The site on this target asks a binder to satisfy the backbone hydrogen-bonding groups of an exposed strand while accommodating the hydrophobic and positively charged side chains around it. The target is a type I restriction enzyme HsdR N-terminal domain-containing protein from Bacteroidota, possibly a single domain of it. All structures and binding outcomes here are computed, and none is an experimental measurement.

Target sequence: MDMKSFSDYQFRFRQKDGKRWIFDRFRKKYVILTPEEWVRQNFLTWLTVEKGYPVSLLRVESNLMLGKSMWRFDAVFFRKDGSPAVIIECKAPDVPIGKESFEQIARYNQMLKADYVIATNGERHYCCKMDYRSRSWVFLQDIPDWKAISESVSD

Starting minibinder, 65 residues: MLEELSLEELRQLAEKLAEALAAGQKGEYKIYVITKDSAVFLIATREEAEEIYREALEEIRRKEQ

The two are predicted to dock like this:
Amino acid sequence: MDMKSFSDYQFRFRQKDGKRWIFDRFRKKYVILTPEEWVRQNFLTWLTVEKGYPVSLLRVESNLMLGKSMWRFDAVFFRKDGSPAVIIECKAPDVPIGKESFEQIARYNQMLKADYVIATNGERHYCCKMDYRSRSWVFLQDIPDWKAISESVSD
Amino acid sequence: MLEELSLEELRQLAEKLAEALAAGQKGEYKIYVITKDSAVFLIATREEAEEIYREALEEIRRKEQ
């Protein structure tokens, strides 16, 4: 990942226990800086700063339990009514992201019924809008502003 | 797998499971726990919900030691 593409946000770093840490402004604590964490911090910051996604509706590193199985996804933005609107999966920069990367996320989302699913590795971003009428998803050219999401009505 | 959840997540999960199980909810159990930091979504059969409830209580006890 080219860190210059994300450096505009003035992240805070700390060296501790032989590891580099980054201040997570959403969880309000230092977390270990991994390539994936770098993508997560930059992408979520970009959404909240540039696309109007509200920090108050964000939850980071959320879990879906399907019976005795547990799946973690990187973030969810909720609508004000408490329903999930956007599910986000971040990967390390060198992990390929393509349309096939959505198969597992889309399966889980059939249960959560979020309106949008985003996958990113920091270099490529894919956004799908769920079309529950056809039980399919549509890839968007760009990640929508929160205004567009908050004005759309889910089922 | 419950050991990965925080004490706050576990307490809220157990509370919501207790309420749903006591109400005799039919069909699929869908429990949403939203804390200040995180979210946990549970989708389970009644049998799974009962077992997860017991396990959550045990994990709470373990973490409070």

In the starting model, A39, F41 and I43 on the binder's second strand pair with the target backbone at N63, M65 and G67. The binder's N-terminal loop lies against target M65 and M70, and its second helix forms salt bridges with target K68. Each step makes replacements in the baseline, the best design so far.

## Step 1: I34A/E48L

Upon I34A/E48L, the complex is predicted to form less readily. Binder I34, on the first strand, rests against target R59 and F78, and binder E48, on the second helix, meets target G67. The variant cannot be placed reliably. Alanine may leave F78 less covered, but the two effects are not separable. The starting design remains the baseline.

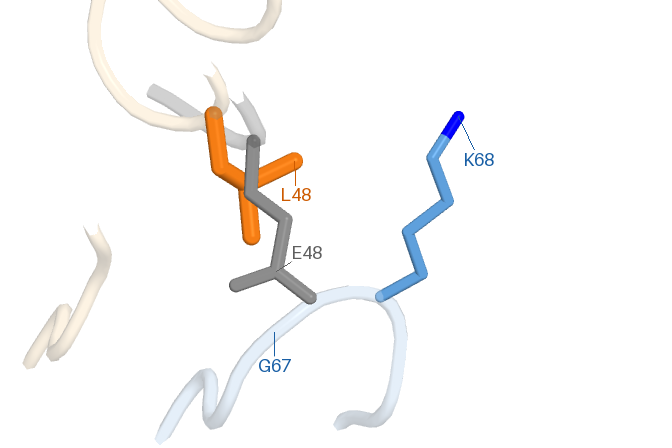
E48L beside target G67 and K68, with the old side chain gray, the new one orange and target residues blue. Here and below, any dashes link polar atoms that lie close in one sampled model; only those that persist from model to model count as bonds in the text.

## Step 2: S38E

In terms of predicted binding, S38E is neither a gain nor a loss. Binder S38, in the loop before the second strand, only grazes target R59 through S62. Glutamate would have both positive R59 and negative E61 as target neighbours, but its contacts are unknown because the modelled complex is uncertain. Serine stays.

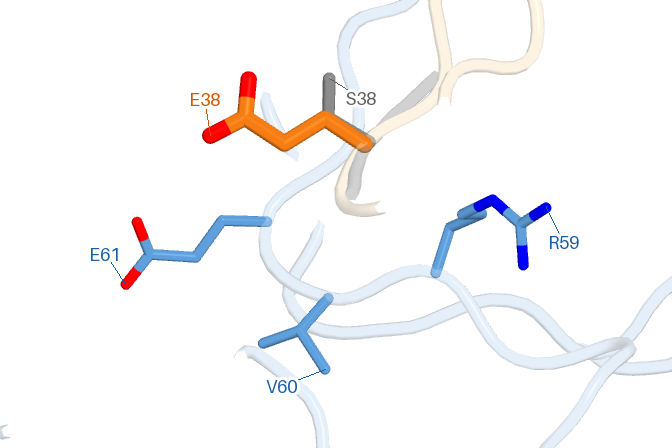
S38E near target R59, V60 and E61.

## Step 3: E55F

Should the binder carry E55F, its affinity is expected to hold steady. On the binder's second helix, E55 forms a salt bridge with target K68, whereas phenylalanine finds no lasting partner. That bridge appears dispensable, perhaps because binder E51 also pairs with the lysine. The replacement is not kept.

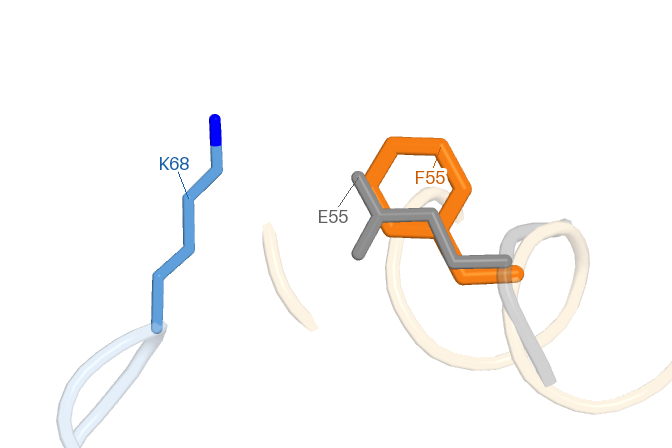
E55F with target K68.

## Step 4: S38D

Model output for S38D: unaltered binding to the target. Aspartate skims target R59 and V60, making as little contact as the serine. Neither acidic side chain helps at this loop position, which suggests that a nearby arginine does not guarantee a useful charge pair. The baseline is unchanged.

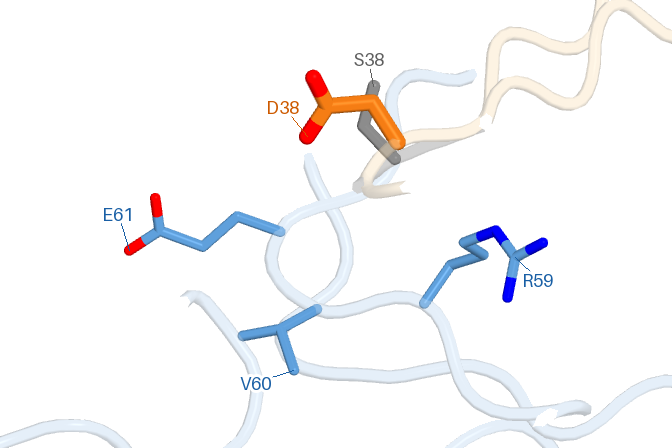
S38D alongside target R59, V60 and E61.

## Step 5: L5Y/E48M

L5Y/E48M yields a binder predicted to grip the target less firmly than the baseline. Before the change, binder L5 in the N-terminal loop lies on target M70, and binder E48 on target G67. No dependable arrangement emerges afterward. As in step 1, binder E48 loses its charge, but the bulkier tyrosine could equally be responsible. Both replacements are dropped.

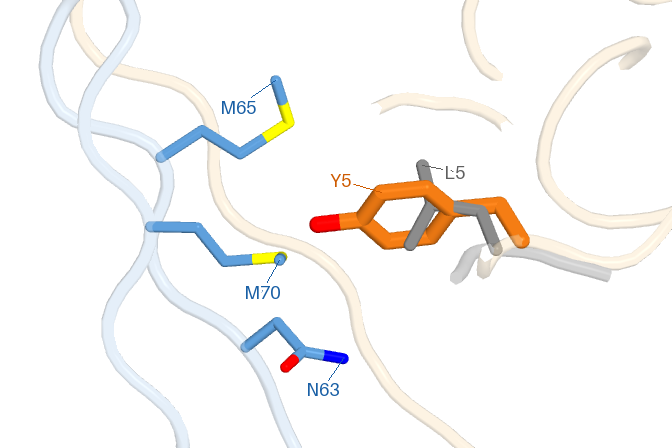
L5Y near target N63, M65 and M70.

## Step 6: V40L

There is reason to expect that V40L makes binding neither stronger nor weaker. Binder V40, on the second strand, touches target M65. Leucine offers similar hydrophobic chemistry with longer reach, but the model does not settle on a placement that would show its contacts. The baseline keeps valine.

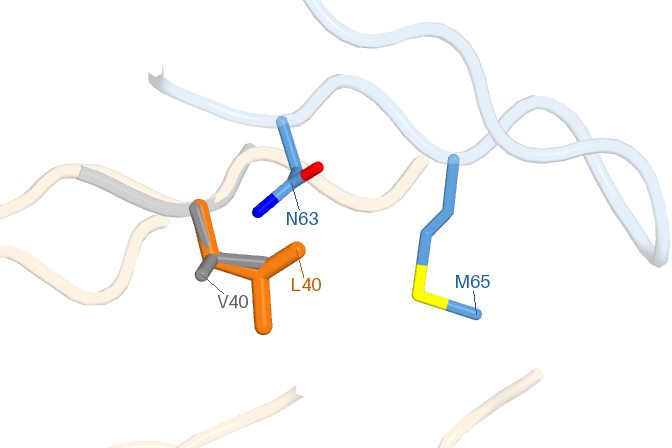
V40L beside target N63 and M65.

## Step 7: I43Y

Upon I43Y, the complex is predicted to form far more readily. Like isoleucine, the tyrosine on the binder's second strand nestles against target L64, L66 and M111 and pairs with the backbone of target M65 and G67. It also adds a hydrogen bond to the backbone of target M111. The likely advantage is a ring that covers hydrophobic surface while delivering a hydroxyl to a polar group at its rim.

Elsewhere, binder E4 gains a backbone hydrogen bond to target R72, and binder L5 and D37 meet target N63 and R27, respectively. I43Y enters the baseline.

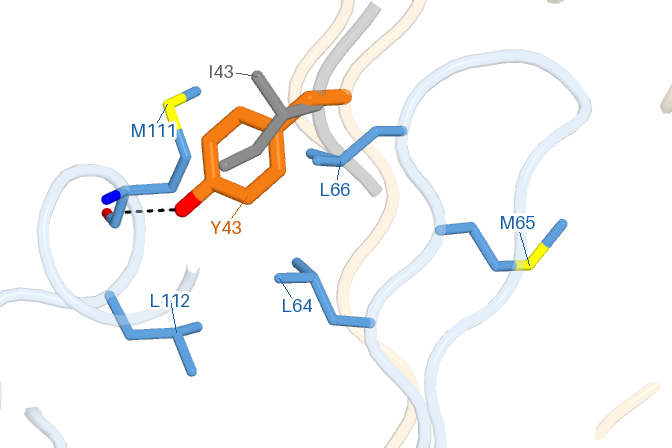
I43Y among target L64, M65, L66, M111 and L112.

## Step 8: D37T

In terms of computed binding, D37T is an improvement over the baseline. Either residue in this binder loop leans on target R27 and shares a backbone hydrogen bond with target V60, so the contacts do not explain the gain. Threonine's methyl group may suit the nonpolar stem of the arginine, or its shape may steady the loop. D37T is carried forward with I43Y.

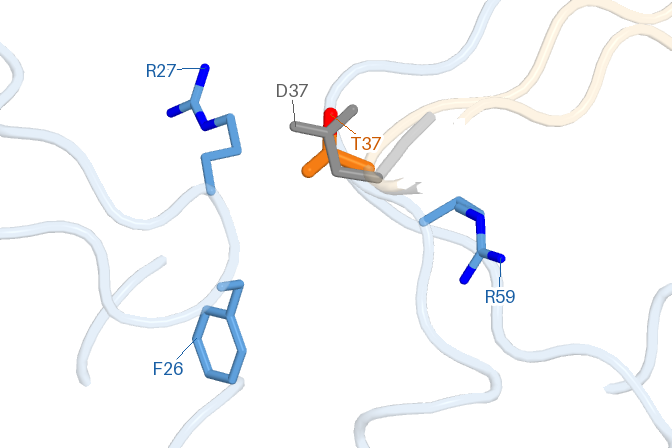
D37T near target F26, R27 and R59.

## Step 9: A39V/Y43I

Should the binder carry A39V/Y43I, its modelled affinity will fall sharply. Binder A39 sits on the paired strand against target R59 and F78, where valine might be crowded. Isoleucine at binder position 43 lacks the hydroxyl that reaches target M111. The variant has no trustworthy placement. Step 7 implicates the loss of tyrosine, leaving the effect of A39V unknown. Neither replacement is kept.

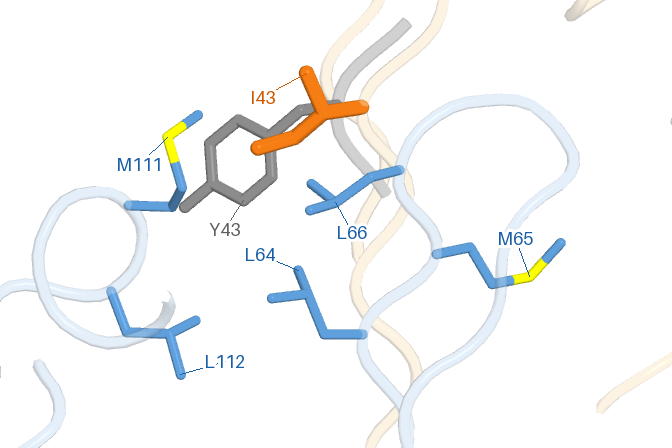
Y43I with target L64, M65, L66, M111 and L112.

## Step 10: V40I/Y43I

Model output for V40I/Y43I: severely impaired binding to the target. Binder I40 touches target M65 as valine does. Binder I43 preserves the strand pairing but gives up contact with target L64 and the hydrogen bond to target M111. Binder L5 also leaves target N63 and M70, and binder F41 leaves target P84. Given step 7, removing tyrosine is the probable main cost. The baseline stands.

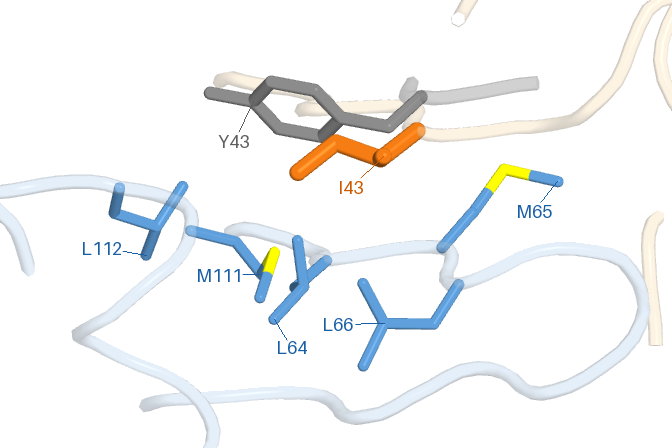
Y43I beside target L64, L66 and M111.

## Step 11: E4G

E4G yields a binder predicted to grip the target about as firmly as the baseline. Binder E4 forms a salt bridge with target R72 in the starting model, but in the current baseline it merely brushes target M70. Glycine in turn only brushes target R72. The acidic side chain seems to contribute little in this loop. E4G is not adopted.

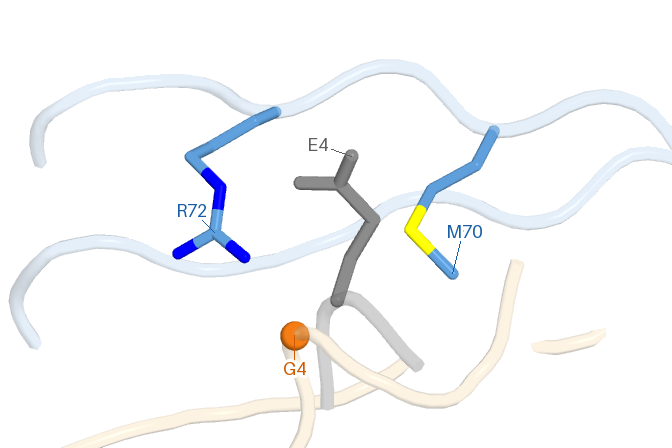
E4G near target M70 and R72.

## Step 12: F41Y/E48D

There is reason to expect that F41Y/E48D makes binding much weaker. Binder F41 projects from the paired strand into a hydrophobic patch of target L64, F73, F78, P84 and L112. Tyrosine keeps the backbone pairing but loses target F73 and P84. Binder D48 still meets target G67, while binder L5 parts from target N63. A hydroxyl in nonpolar surroundings is a plausible penalty, although E48D may share the blame. Both are discarded.

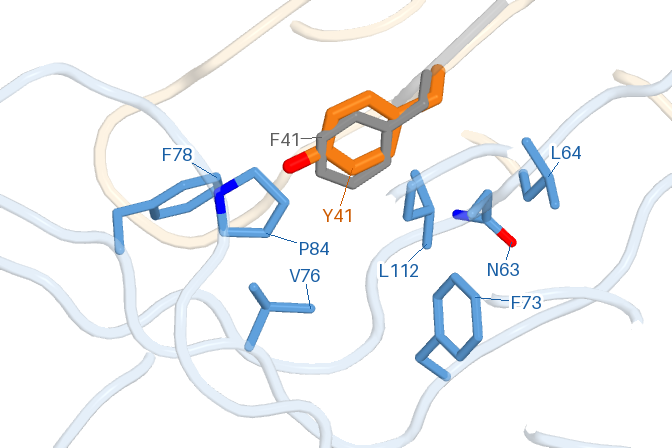
F41Y among target L64, F73, V76, F78, P84 and L112.

## Step 13: F41L

Upon F41L, the modelled complex forms far less readily. Leucine retains the strand pairing and target F73, F78 and P84, but does not reach target L64 or L112. Binder T37 loses target R27 and V60, and binder Y43 loses its hydrogen bond to target M111. New contacts from binder Y32 to target G82, S83 and P84 do not compensate. Hydrophobicity alone appears insufficient without the breadth of the ring, and phenylalanine stays.

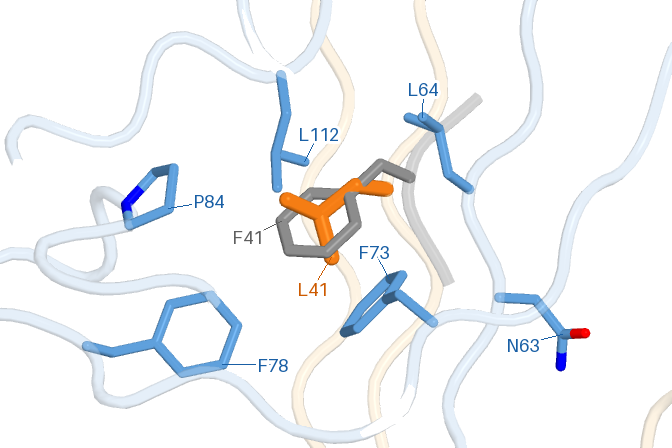
F41L with target L64, F73, F78, P84 and L112.

## Step 14: L2F/T37S

In terms of predicted binding, L2F/T37S is a setback from the baseline. Binder F2, in the N-terminal loop, lies on target M65 as leucine does, and binder S37 keeps threonine's contacts with target R27 and V60. These unchanged partners leave the loss unexplained. Either the added ring or the missing methyl could matter, and neither replacement is retained.

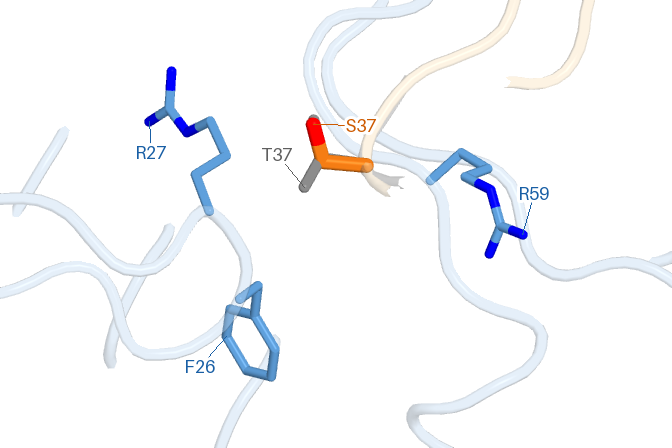
T37S beside target F26, R27 and R59.

## Step 15: E4I/V40L

Should the binder carry E4I/V40L, its affinity is expected to rise. Where binder E4 hardly reaches target M70, isoleucine settles against target M70 and R72. Binder L40 keeps target M65 and extends to target N63. Meanwhile, binder L5 loses target N63 and M70, and binder A39 loses its backbone hydrogen bond to target S62.

Added nonpolar packing plausibly outweighs those losses. V40L alone is neutral in step 6, which points toward E4I or the combination, but that comparison uses an earlier baseline. Both replacements are carried forward.

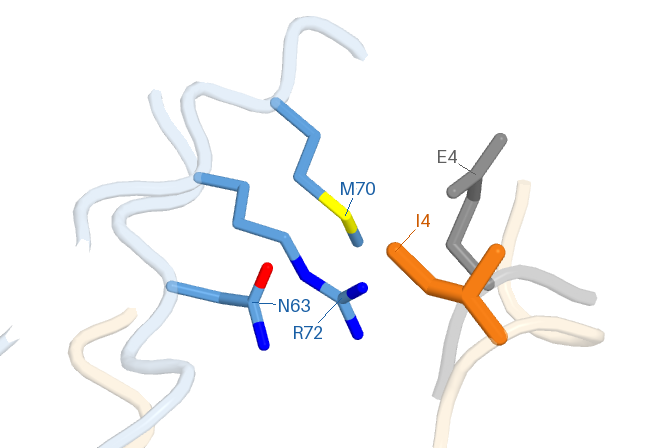
E4I near target N63, M70 and R72.

## Step 16: S38A

Model output for S38A: impaired binding to the target. Binder S38 lightly touches target R59, V60 and E61, and alanine lightly touches target R59 and E61, a difference too faint to account for the result. Since glutamate and aspartate are tolerated in the starting design, this loop position may prefer a polar side chain that interacts well with water. The baseline keeps serine.

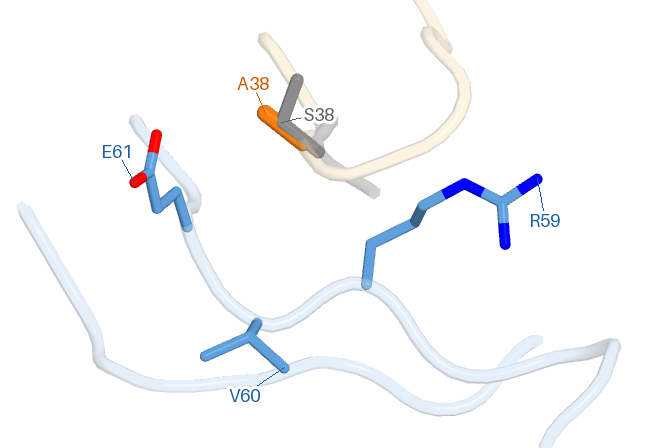
S38A with target R59, V60 and E61.

## Step 17: F41E

F41E yields a binder predicted to grip the target far less firmly. In this baseline, binder F41 is surrounded by target F73, F78, P84 and L112. The glutamate variant gives no reliable complex. Presumably it both forfeits the ring's packing and brings a charge into a patch that cannot replace the water around it. F41E is set aside.

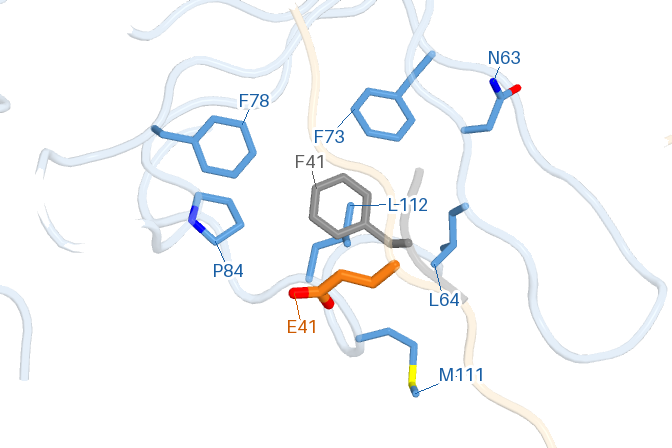
F41E laid onto the earlier design's pose, among target F73, F78, P84 and L112.

## Step 18: F41L

There is reason to expect that F41L, now in the baseline containing E4I/V40L, makes binding much weaker. The backbone pairing survives, and leucine touches target F78 and P84, but target F73 and L112 are lost. Binder Y32 picks up target G82. Both leucine variants miss target L112, supporting the idea that this side chain cannot span the patch. Phenylalanine remains.

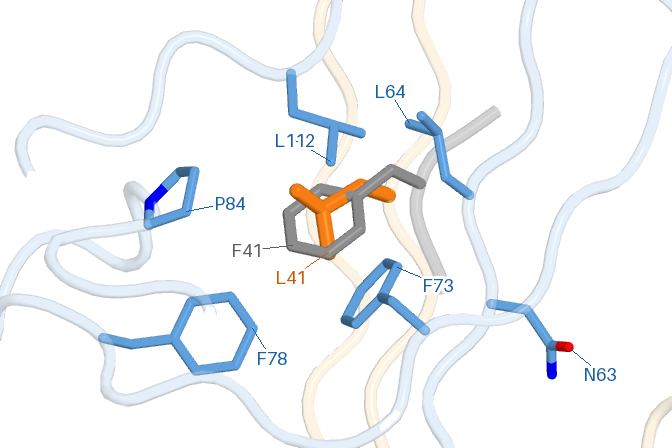
F41L near target F73, F78, P84 and L112.

## Step 19: T37V

Upon T37V, the complex is predicted to form far less readily. Binder T37 rests on target R27 and bonds through its backbone to target V60, while the valine variant cannot be positioned with confidence. Valine has nearly the same shape, with a methyl in place of the hydroxyl. That hydroxyl may support the loop's conformation or solvation, although the contacts show no target hydrogen bond for it. Threonine stays.

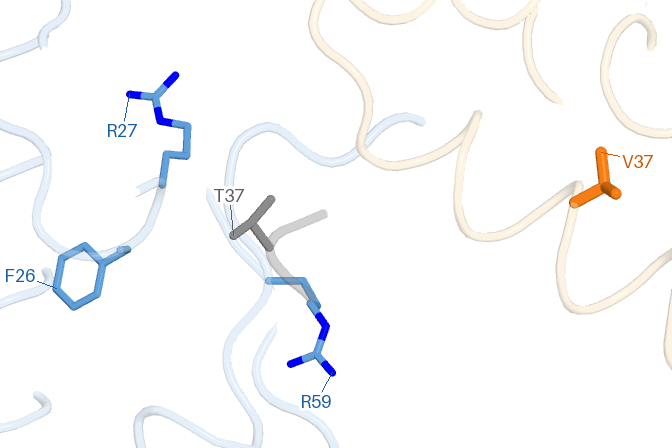
T37V laid onto the earlier design's pose, beside target F26, R27 and R59.

## Final design and site preferences

The best design overall carries E4I/D37T/V40L/I43Y. It is predicted to bind far better than the start, and its interface is modelled with confidence.

Final sequence: MLEILSLEELRQLAEKLAEALAAGQKGEYKIYVITKTSALFLYATREEAEEIYREALEEIRRKEQ

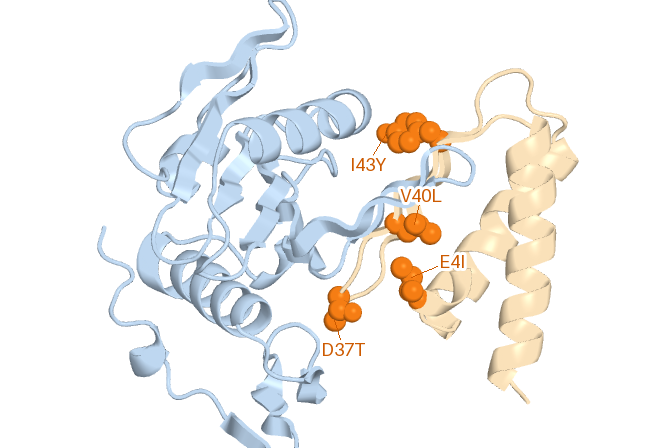
The whole final complex, with the target pale blue, the binder pale orange and the side chains that differ from the start as orange spheres.

The predictions favor a binder strand whose positions 39, 41 and 43 pair with the backbone of target N63, M65 and G67. On that strand they favor phenylalanine at 41, spanning the hydrophobic patch of target F73, F78, P84 and L112, and tyrosine at 43, covering target L64 and L66 while hydrogen-bonding to the backbone of target M111. In the preceding binder loop, threonine fares best at 37, and a polar residue appears preferable at 38. Binder I4 and L40 help as a pair, packing around target N63, M65, M70 and R72.

The predictions disfavor leucine or glutamate at binder position 41, isoleucine at 43, valine at 37 and alanine at 38. Tyrosine at 41 and replacements at 48 are suspect, but appear only alongside other changes. Despite the target's arginines and lysine, acidic side chains at binder positions 4, 37, 38 and 55 show no clear computed advantage, so the predictions favor well-fitted packing and well-placed hydroxyls over simple charge matching.